Mutating a Minibinder Against a Virion Structural Protein

The target was a virion structural protein with this sequence: MAVTIKRLAQAALSASVTTRYTAPAGATAQVTEIYLVNTGTTERKVSIYQGGAANGNMIINGLAIEPGGSVIIQDTKIVIAASQVLAAKQDVGTDITMTVYGVEEV

The starting minibinder had this sequence: EEEEEIEVNMPPPDEELAFFDRVLASGNYTGDPEAIARLMADRRADLEQEAEEAPDDDDGGRRKRKLKIRRIPPEQ

Co-folded model of the target and the binder:
């Protein structure tokens, strides 16, 4: 069993809920921090999903991020079980960059 | 630029606590083992305290939890 602290994912969001990180088979991950950067000129709202991409998986709904600003979600303790996912979207556009850090236990 | 808390709707913390218990018991870390063990122990203690303080809302097994966020405004 090995425990690694690493960047789990980094990508621009889109207006559709899309998988951003999938825990490997045989592994469990914990998300420790999520960075959200609005590179655009319009306020955007971010939604984040744990364990799946359905509305029942939504854990954050419409977190506002001011244009040109950043939000750091600290110390999340969100667990992603083996083969499950962390998914996300923004309300409009593709100008939010989401970076996810965490711990993988294999 | 200030820390604030947001309210989120998450499942009960059982899996998160079990994850911390497994990590702390394993002792096999791929980085600085003392630093990693301290970080995981601190995070477990915080989660256990939050779980004890959780609201009494029984919303389909989901519980309201508070997450800390930091907002960094755009440069002027």
């Amino acid at each position: 069993m090995a425990v690694t602290i690493k960047r789990l994912a980094q990508a621009a969001l889109s207006a559709s809920v899309t998988t951003r990180y999938t825990a490997p088979a045989g592994a469990t991950a914990q998300v420790t921090e999520i960075y959200l950067v609005n590179t655009g000129t319009t306020e955007r709202k971010v939604s984040i999903y744990q364990g799946g991409a359905a509305n029942g998986n939504m854990i954050i709904n419409g977190l506002a991020i001011e244009p040109g600003g950043s939000v750091i979600i600290q110390d999340t303790k969100i667990v992603i079980a083996a083969s499950q996912v962390l998914a996300a979207k923004q309300d409009v556009g593709t100008d939010i960059t989401m970076t996810v850090y965490g711990v993988e236990e294999v | 630029e200030e820390e604030e808390e947001i309210e989120v709707n998450m499942p009960p913390p059982d899996e998160e606590l079990a994850f911390f218990d497994r990590v702390l018991a394993s002792g096999n870390y791929t980085g600085d083992p003392e630093a990693i063990a301290r970080l995981m122990a601190d995070r477990r203690a915080d989660l256990e305290q939050e779980a004890e303080e959780a609201p009494d809302d029984d919303d389909g097994g989901r519980r309201k939890r508070k997450l800390k966020i930091r907002r960094i405004p755009p440069e002027q």

Every structure described here, and every gain, loss or lack of change in binding, was computed rather than measured.

Consider I6S with R22Y. In the starting binder, the initial baseline, strand residue Ile6 lay against target Leu63, and Arg22 in the first helix formed a salt bridge with target Glu105. The pair was predicted to worsen binding. No reliable complex emerged, so lost hydrophobic contact and lost charge pairing both remained possible causes.

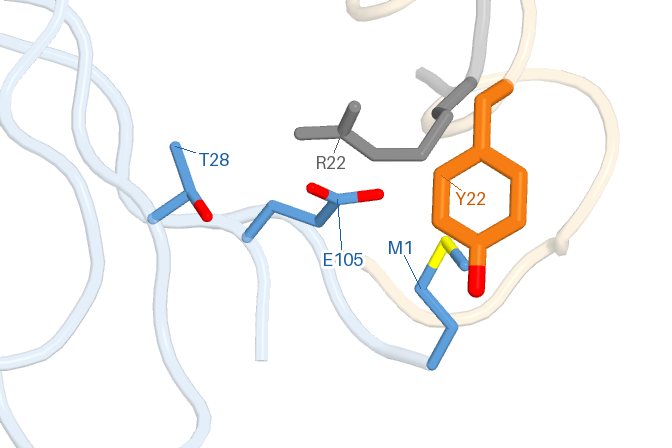
R22Y beside target Met1, Thr28 and Glu105, with the old side chain gray, the new one orange and target residues blue. Only one of the repeated predictions is pictured each time, with dashes for its possible hydrogen bonds; only those that persist from model to model count as bonds in the text.

E16A and R43Y altered both helices, where Glu16 touched target Val79, and Arg43 touched target Thr32 and paired with target Asp75. Within the binder, these changes increased predicted affinity, and the mutant became the baseline. Tyr43 lay against target Asp75 and Lys77, Ala16 also touched that lysine, and both Tyr43 and the Ala16 backbone hydrogen-bonded to target Gln30. A ring with a polar tip may have suited this polar patch, though neither mutation was tested alone.

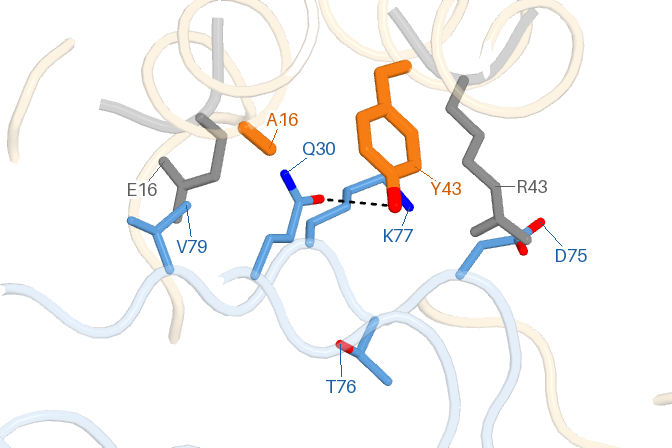
R43Y and E16A beside target Gln30, Asp75, Lys77 and Val79.

Next came N9S, F20Y and I69V. Asn9 in the first strand shared a backbone hydrogen bond with target Ile59, Phe20 in the first helix touched target Gln30, and Ile69 in the second strand met target Val71 and Ile73. This mutant was predicted to bind less tightly than the baseline. All three replacements kept those contacts, but the backbone bonds from Ala16 to target Gln30 and from Asn28 to target Val3 disappeared, hinting at an indirect effect.

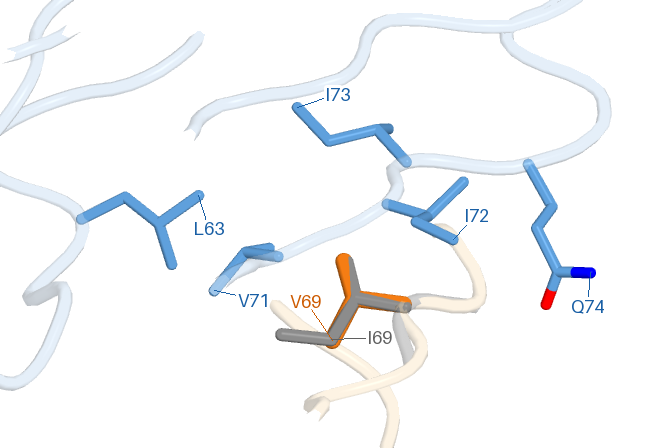
I69V beside target Leu63, Val71 and Ile73.

N9S and I69V were also combined with Y29F, at a loop tyrosine resting on target Val3 and Thr4. All told, the mutant was expected to bind more weakly. Phe29 kept only target Val3, Val69 kept only target Ile73, and Ser9 lost the backbone bond. Looser contact at several sites was a plausible cause.

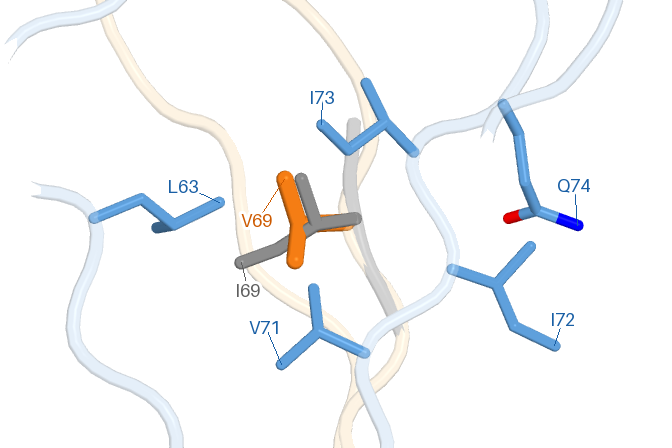
I69V near target Val71, Ile72 and Ile73.

Consider N9S with V8A, which shortened a strand valine lying against target Ile60. The pair left predicted binding about the same and was not kept. Ala8 only grazed the target, but Ser9 held the backbone bond and binder Leu67 reached target Ile60, perhaps compensating.

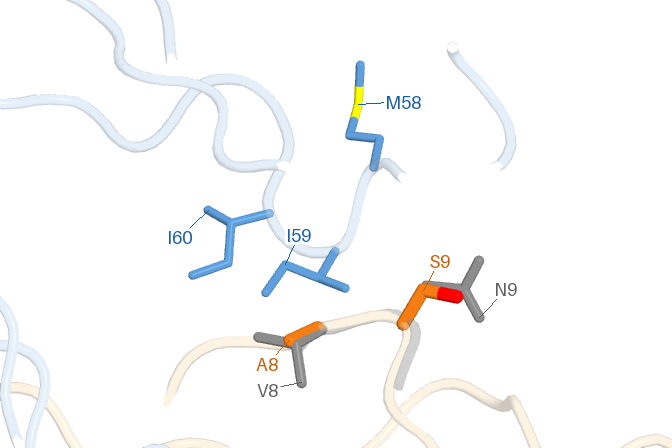
N9S and V8A beside target Met58, Ile59 and Ile60.

Another mutant joined N9S, F20Y and Y29F, at the residues contacting target Ile59, Gln30, and Val3 and Thr4, respectively. These changes did not appreciably alter computed affinity, and the baseline stood. Tyr20 still touched target Gln30, while Ser9 lost its backbone bond and Phe29 lost target Thr4. A new hydrogen bond from Tyr43 to target Asp75 may have helped offset the losses.

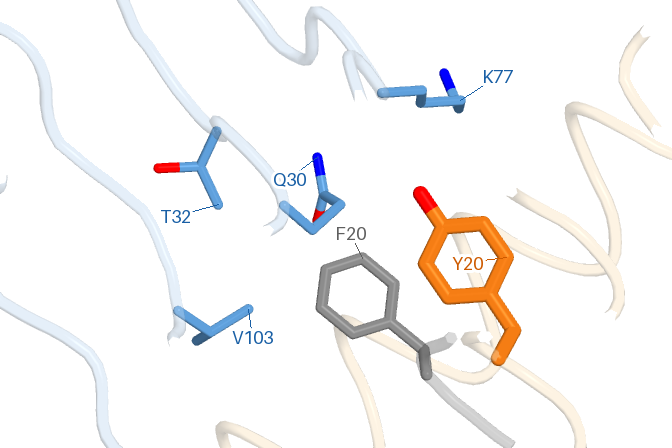
F20Y beside target Gln30, Thr32, Lys77 and Val103.

T30E, L39F and Y43F followed. Loop residue Thr30 touched target Ala2 and bonded to the backbone of target Val3, Leu39 in the second helix touched target Asp75, and Tyr43 bonded to target Gln30. The mutant was predicted to bind far less tightly than the baseline and could not be placed with confidence. Added charge, added bulk or the missing tyrosine hydroxyl could each have contributed.

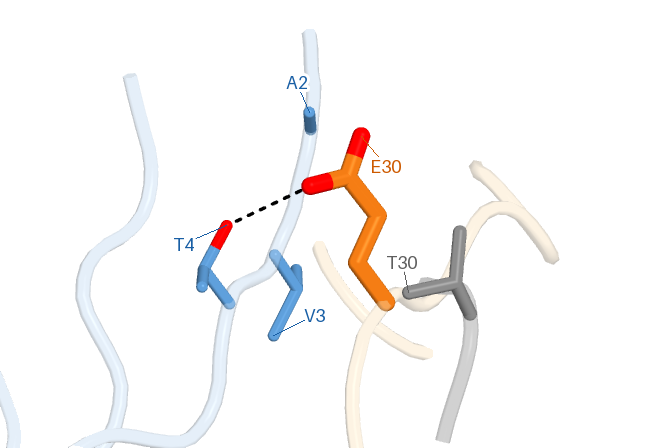
T30E beside target Ala2, Val3 and Thr4.

N9D and V23K put charges at Asn9, the backbone partner of target Ile59, and at Val23, which touched target Glu105 from the first helix. All told, modelled binding was far weaker, with no dependable structure. Lysine might have paired with the glutamate, but a charged group is costly to shield from water, and either new charge may have paid that price.

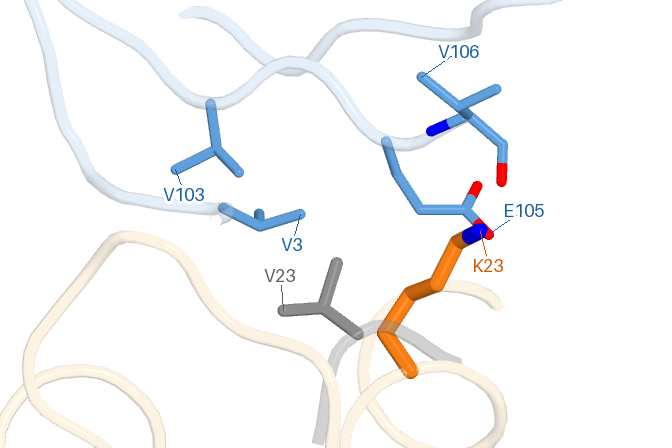
V23K beside target Val3, Val103 and Glu105.

Consider A16M, F20M and R22Y, all in the first helix. Ala16 contacted target Gln30 and Lys77, Phe20 touched the same glutamine, and Arg22 paired with target Glu105. The trio was predicted to worsen binding greatly, and its placement was uncertain. Crowding at position 16, the lost ring and the lost salt bridge were all candidate causes.

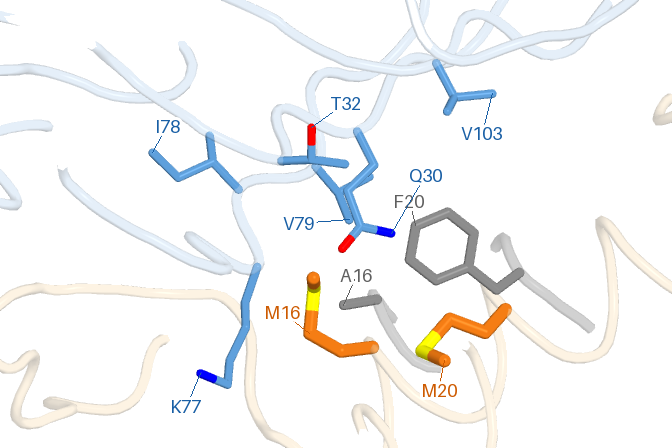
A16M and F20M beside target Gln30, Lys77 and Val79.

D46S and L67V replaced Asp46, which formed a salt bridge from the second helix to target Lys77, and Leu67, which touched target Thr76 from the second strand. Within the binder, these changes decreased predicted affinity. Both new side chains made only glancing contact, suggesting that serine lacked the charge and valine the reach of their predecessors.

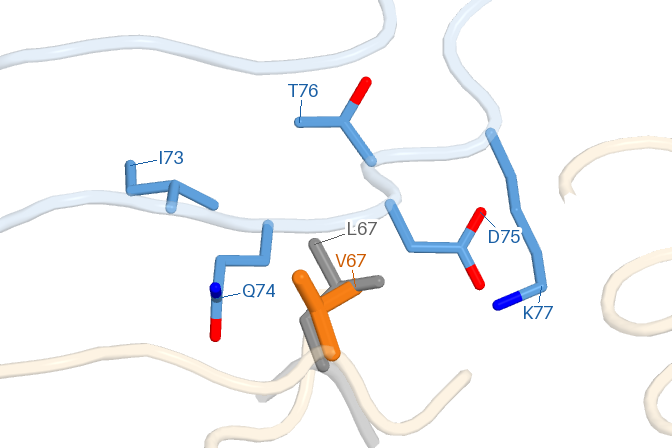
L67V beside target Ile73, Gln74, Asp75 and Thr76.

F19K, F20L and L67P came next. Phe19 spread across target Thr28, Ala29, Gln30, Val103 and Glu105, while Phe20 touched target Gln30 and Leu67 touched target Thr76. This mutant was expected to bind far less tightly than the baseline, and it gave no credible complex. Lysine probably could not replace the broad aromatic contact, and proline, lacking a backbone NH, may have disrupted the strand.

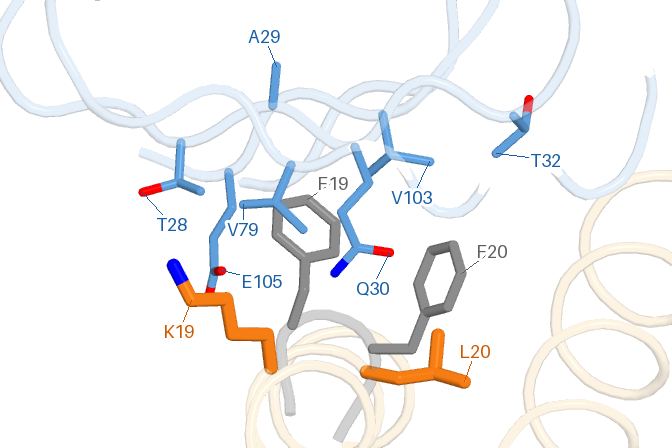
F19K and F20L beside target Thr28, Gln30, Val79 and Val103.

N9S and Y29F, at the residues facing target Ile59, Val3 and Thr4, were then joined by T30V, which removed a hydroxyl bonded to the backbone of target Val3. All told, the mutant was predicted to bind more strongly, and it became the baseline. Ser9 and Val30 kept their main-chain bonds, and Phe29 stayed on target Val3. Elsewhere, binder Pro11, Phe20 and Arg22 gained packing against target Gln50, Lys77 and Glu105, respectively, while Ala16 loosened. The benefit may have come from this resettling, since the mutated residues added no contacts.

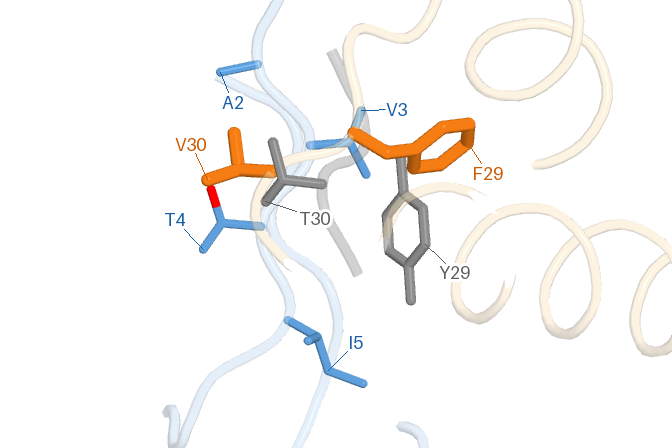
T30V and Y29F beside target Ala2, Val3, Thr4 and Ile5.

Consider A16V with L39Y. Ala16 now only brushed target Lys77 and Val79, as Leu39 did target Thr32. Enlarging both was predicted to worsen binding greatly, and no trustworthy complex was found. Light contact apparently did not mean spare room at one or both sites.

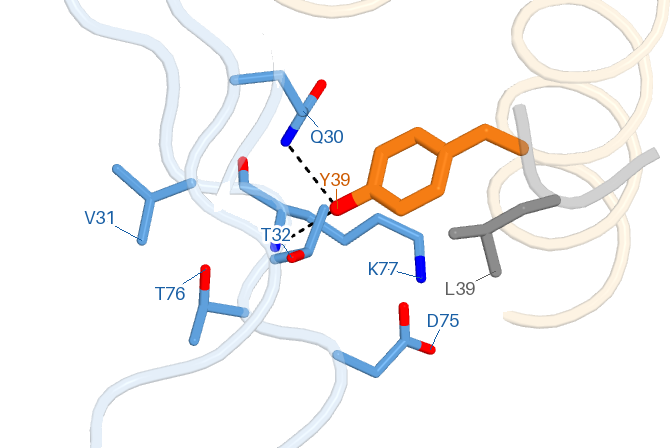
L39Y beside target Gln30, Thr32, Asp75 and Lys77.

S9N and Y43R restored two starting residues. Ser9 bonded to the backbone of target Ile59, and Tyr43 nestled among target Gln30, Thr32, Asp75 and Lys77, hydrogen-bonding to the aspartate. The reversions sharply decreased computed affinity. Asn9 kept the backbone bond, but Arg43 engaged only target Asp75, and binder Asp46 sat close to that same negative charge. The new salt bridge seemed a poor exchange for the ring's wider coverage.

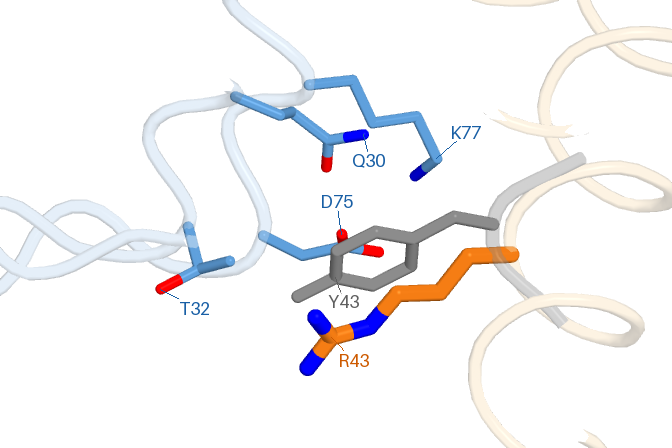
Y43R beside target Gln30, Thr32, Asp75 and Lys77.

R22M, F29W and Y43M changed the arginine paired with target Glu105, the phenylalanine on target Val3 and the tyrosine bonded to target Asp75. The mutant was predicted to bind far less tightly than the baseline. Met22 and Trp29 touched the same partners, and Met43 touched target Thr32 and Lys77. The salt bridge and hydrogen bond were gone, however, suggesting that nonpolar packing could not replace them.

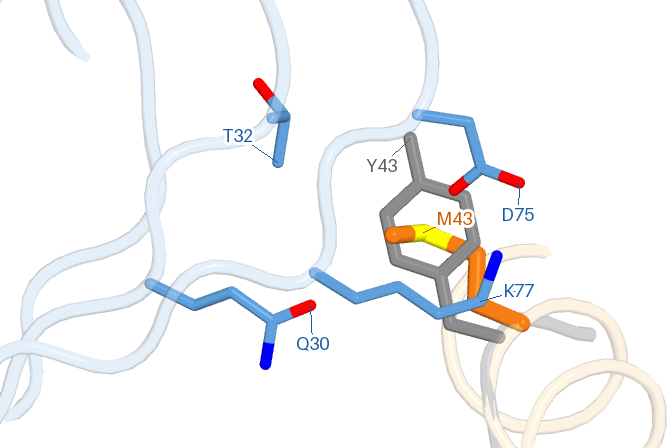
Y43M beside target Gln30, Thr32, Asp75 and Lys77.

E1D, Y43Q and K68R altered the same tyrosine along with Glu1, which had no stable target contact, and Lys68, a backbone partner of target Gln74. All told, predicted binding was about the same, and the baseline was retained. Asp1 stayed free, Gln43 hydrogen-bonded to target Asp75 and Lys77, and Arg68 added a salt bridge to that aspartate. Together these polar contacts may have made up for the ring.

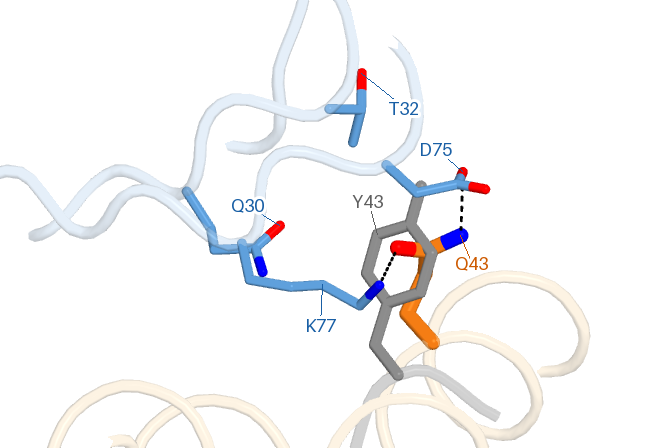
Y43Q beside target Gln30, Thr32, Asp75 and Lys77.

Consider V30W with R70I. Val30 shared a backbone bond with target Val3, while strand residue Arg70 both bonded to and lay against target Ile72. The pair was predicted to worsen binding greatly. Both backbone bonds survived, Trp30 reached target Ala2 and Thr4, and the Ile70 side chain shifted to target Gln74. These contacts did not explain so large a loss.

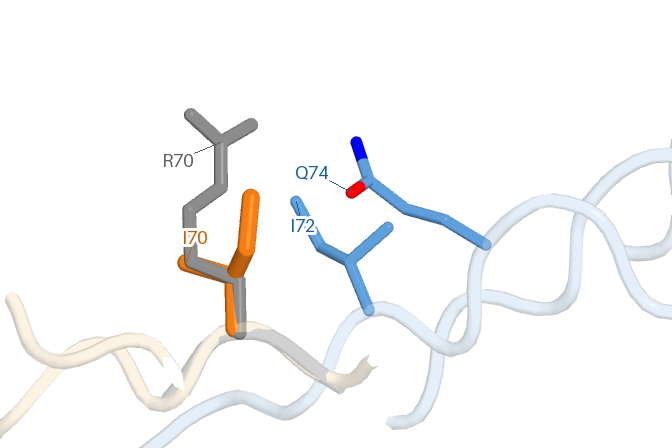
R70I beside target Ile72 and Gln74.

P11A, Y43F and P74I removed the hydroxyl facing target Asp75 and two loop prolines, Pro11 on target Gln50 and Pro74 on target Glu66 and Gly68. These changes greatly decreased predicted affinity and left the binding mode unresolved. The lost hydrogen bond, more flexible loops or both may have been responsible.

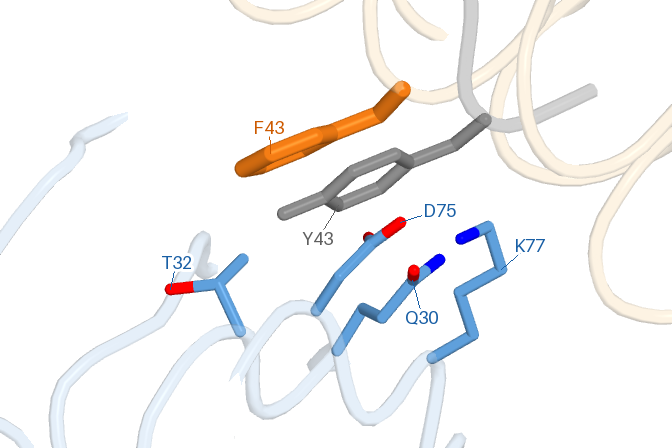
Y43F beside target Gln30, Thr32, Asp75 and Lys77.

V8A and I69V trimmed both strands, where Val8 touched target Ile60 and Ile69 touched target Val71 and Ile73. This mutant was predicted to bind more tightly than the baseline and replaced it. Ala8 made little contact, Val69 kept both partners, and binder Glu50 gained a salt bridge to target Lys77, which may have helped. Each mutation had appeared earlier in mutants that brought no gain, so their effects probably depended on the surrounding sequence.

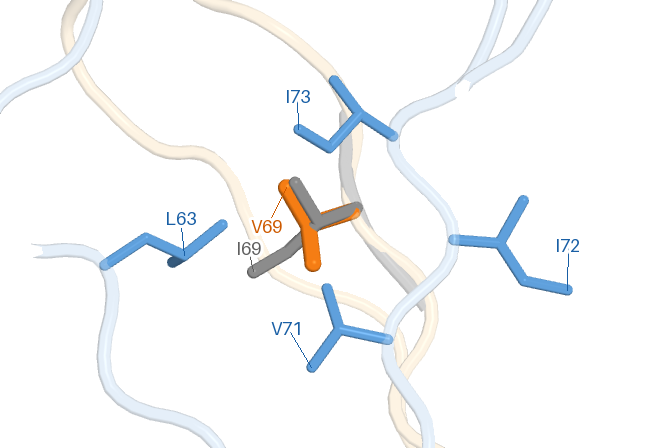
I69V beside target Leu63, Val71, Ile72 and Ile73.

That mutant was the best overall, carrying V8A, N9S, E16A, Y29F, T30V, R43Y and I69V. It was predicted to bind far better than the starting design, through a confidently modelled interface. Its sequence was: EEEEEIEASMPPPDEALAFFDRVLASGNFVGDPEAIARLMADYRADLEQEAEEAPDDDDGGRRKRKLKVRRIPPEQ

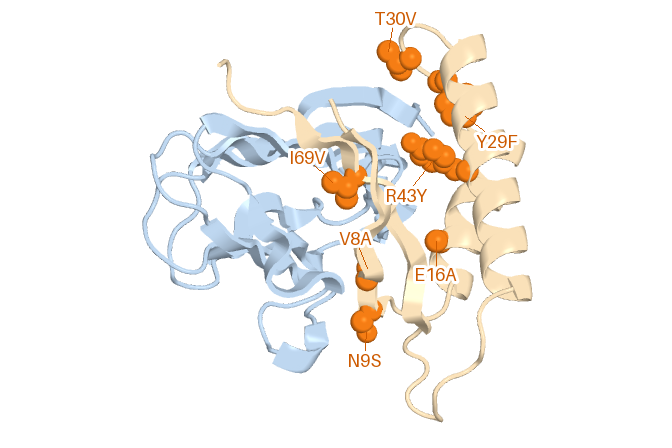
The final complex, with the target pale blue, the binder pale orange and side chains that differ from the start as orange spheres.

The predictions favored a binder that paired its backbone with the target's in three places: position 9 with target Ile59, positions 28 and 30 with target Met1 and Val3, and positions 68, 70 and 72 with target Gln74, Ile72 and Ser70. Hydrophobic side chains flanked these pairings, including Ile6 on target Ile60 and Leu63, Phe29 on target Val3, and Val69 on target Val71 and Ile73. Alanine sufficed at position 8 and valine at 30.

On the binder's helices, they favored aromatic rings at 19 and 20 around target Gln30, a small residue at 16, valine at 23, and arginine at 22 opposite target Glu105. Position 43 was best served by a neutral side chain able to pack and hydrogen-bond around target Asp75 and Lys77, namely tyrosine, with glutamine tolerated in a mutant that also carried Arg68.

They disfavored mutants with lysine at 19 or 23, extra bulk at 16, 30 or 39, loss of Arg22 or the loop prolines, proline or valine at 67, or arginine, methionine or phenylalanine at 43. Because every mutant carried several mutations, these preferences were inferred from combinations, and none was established for a single residue.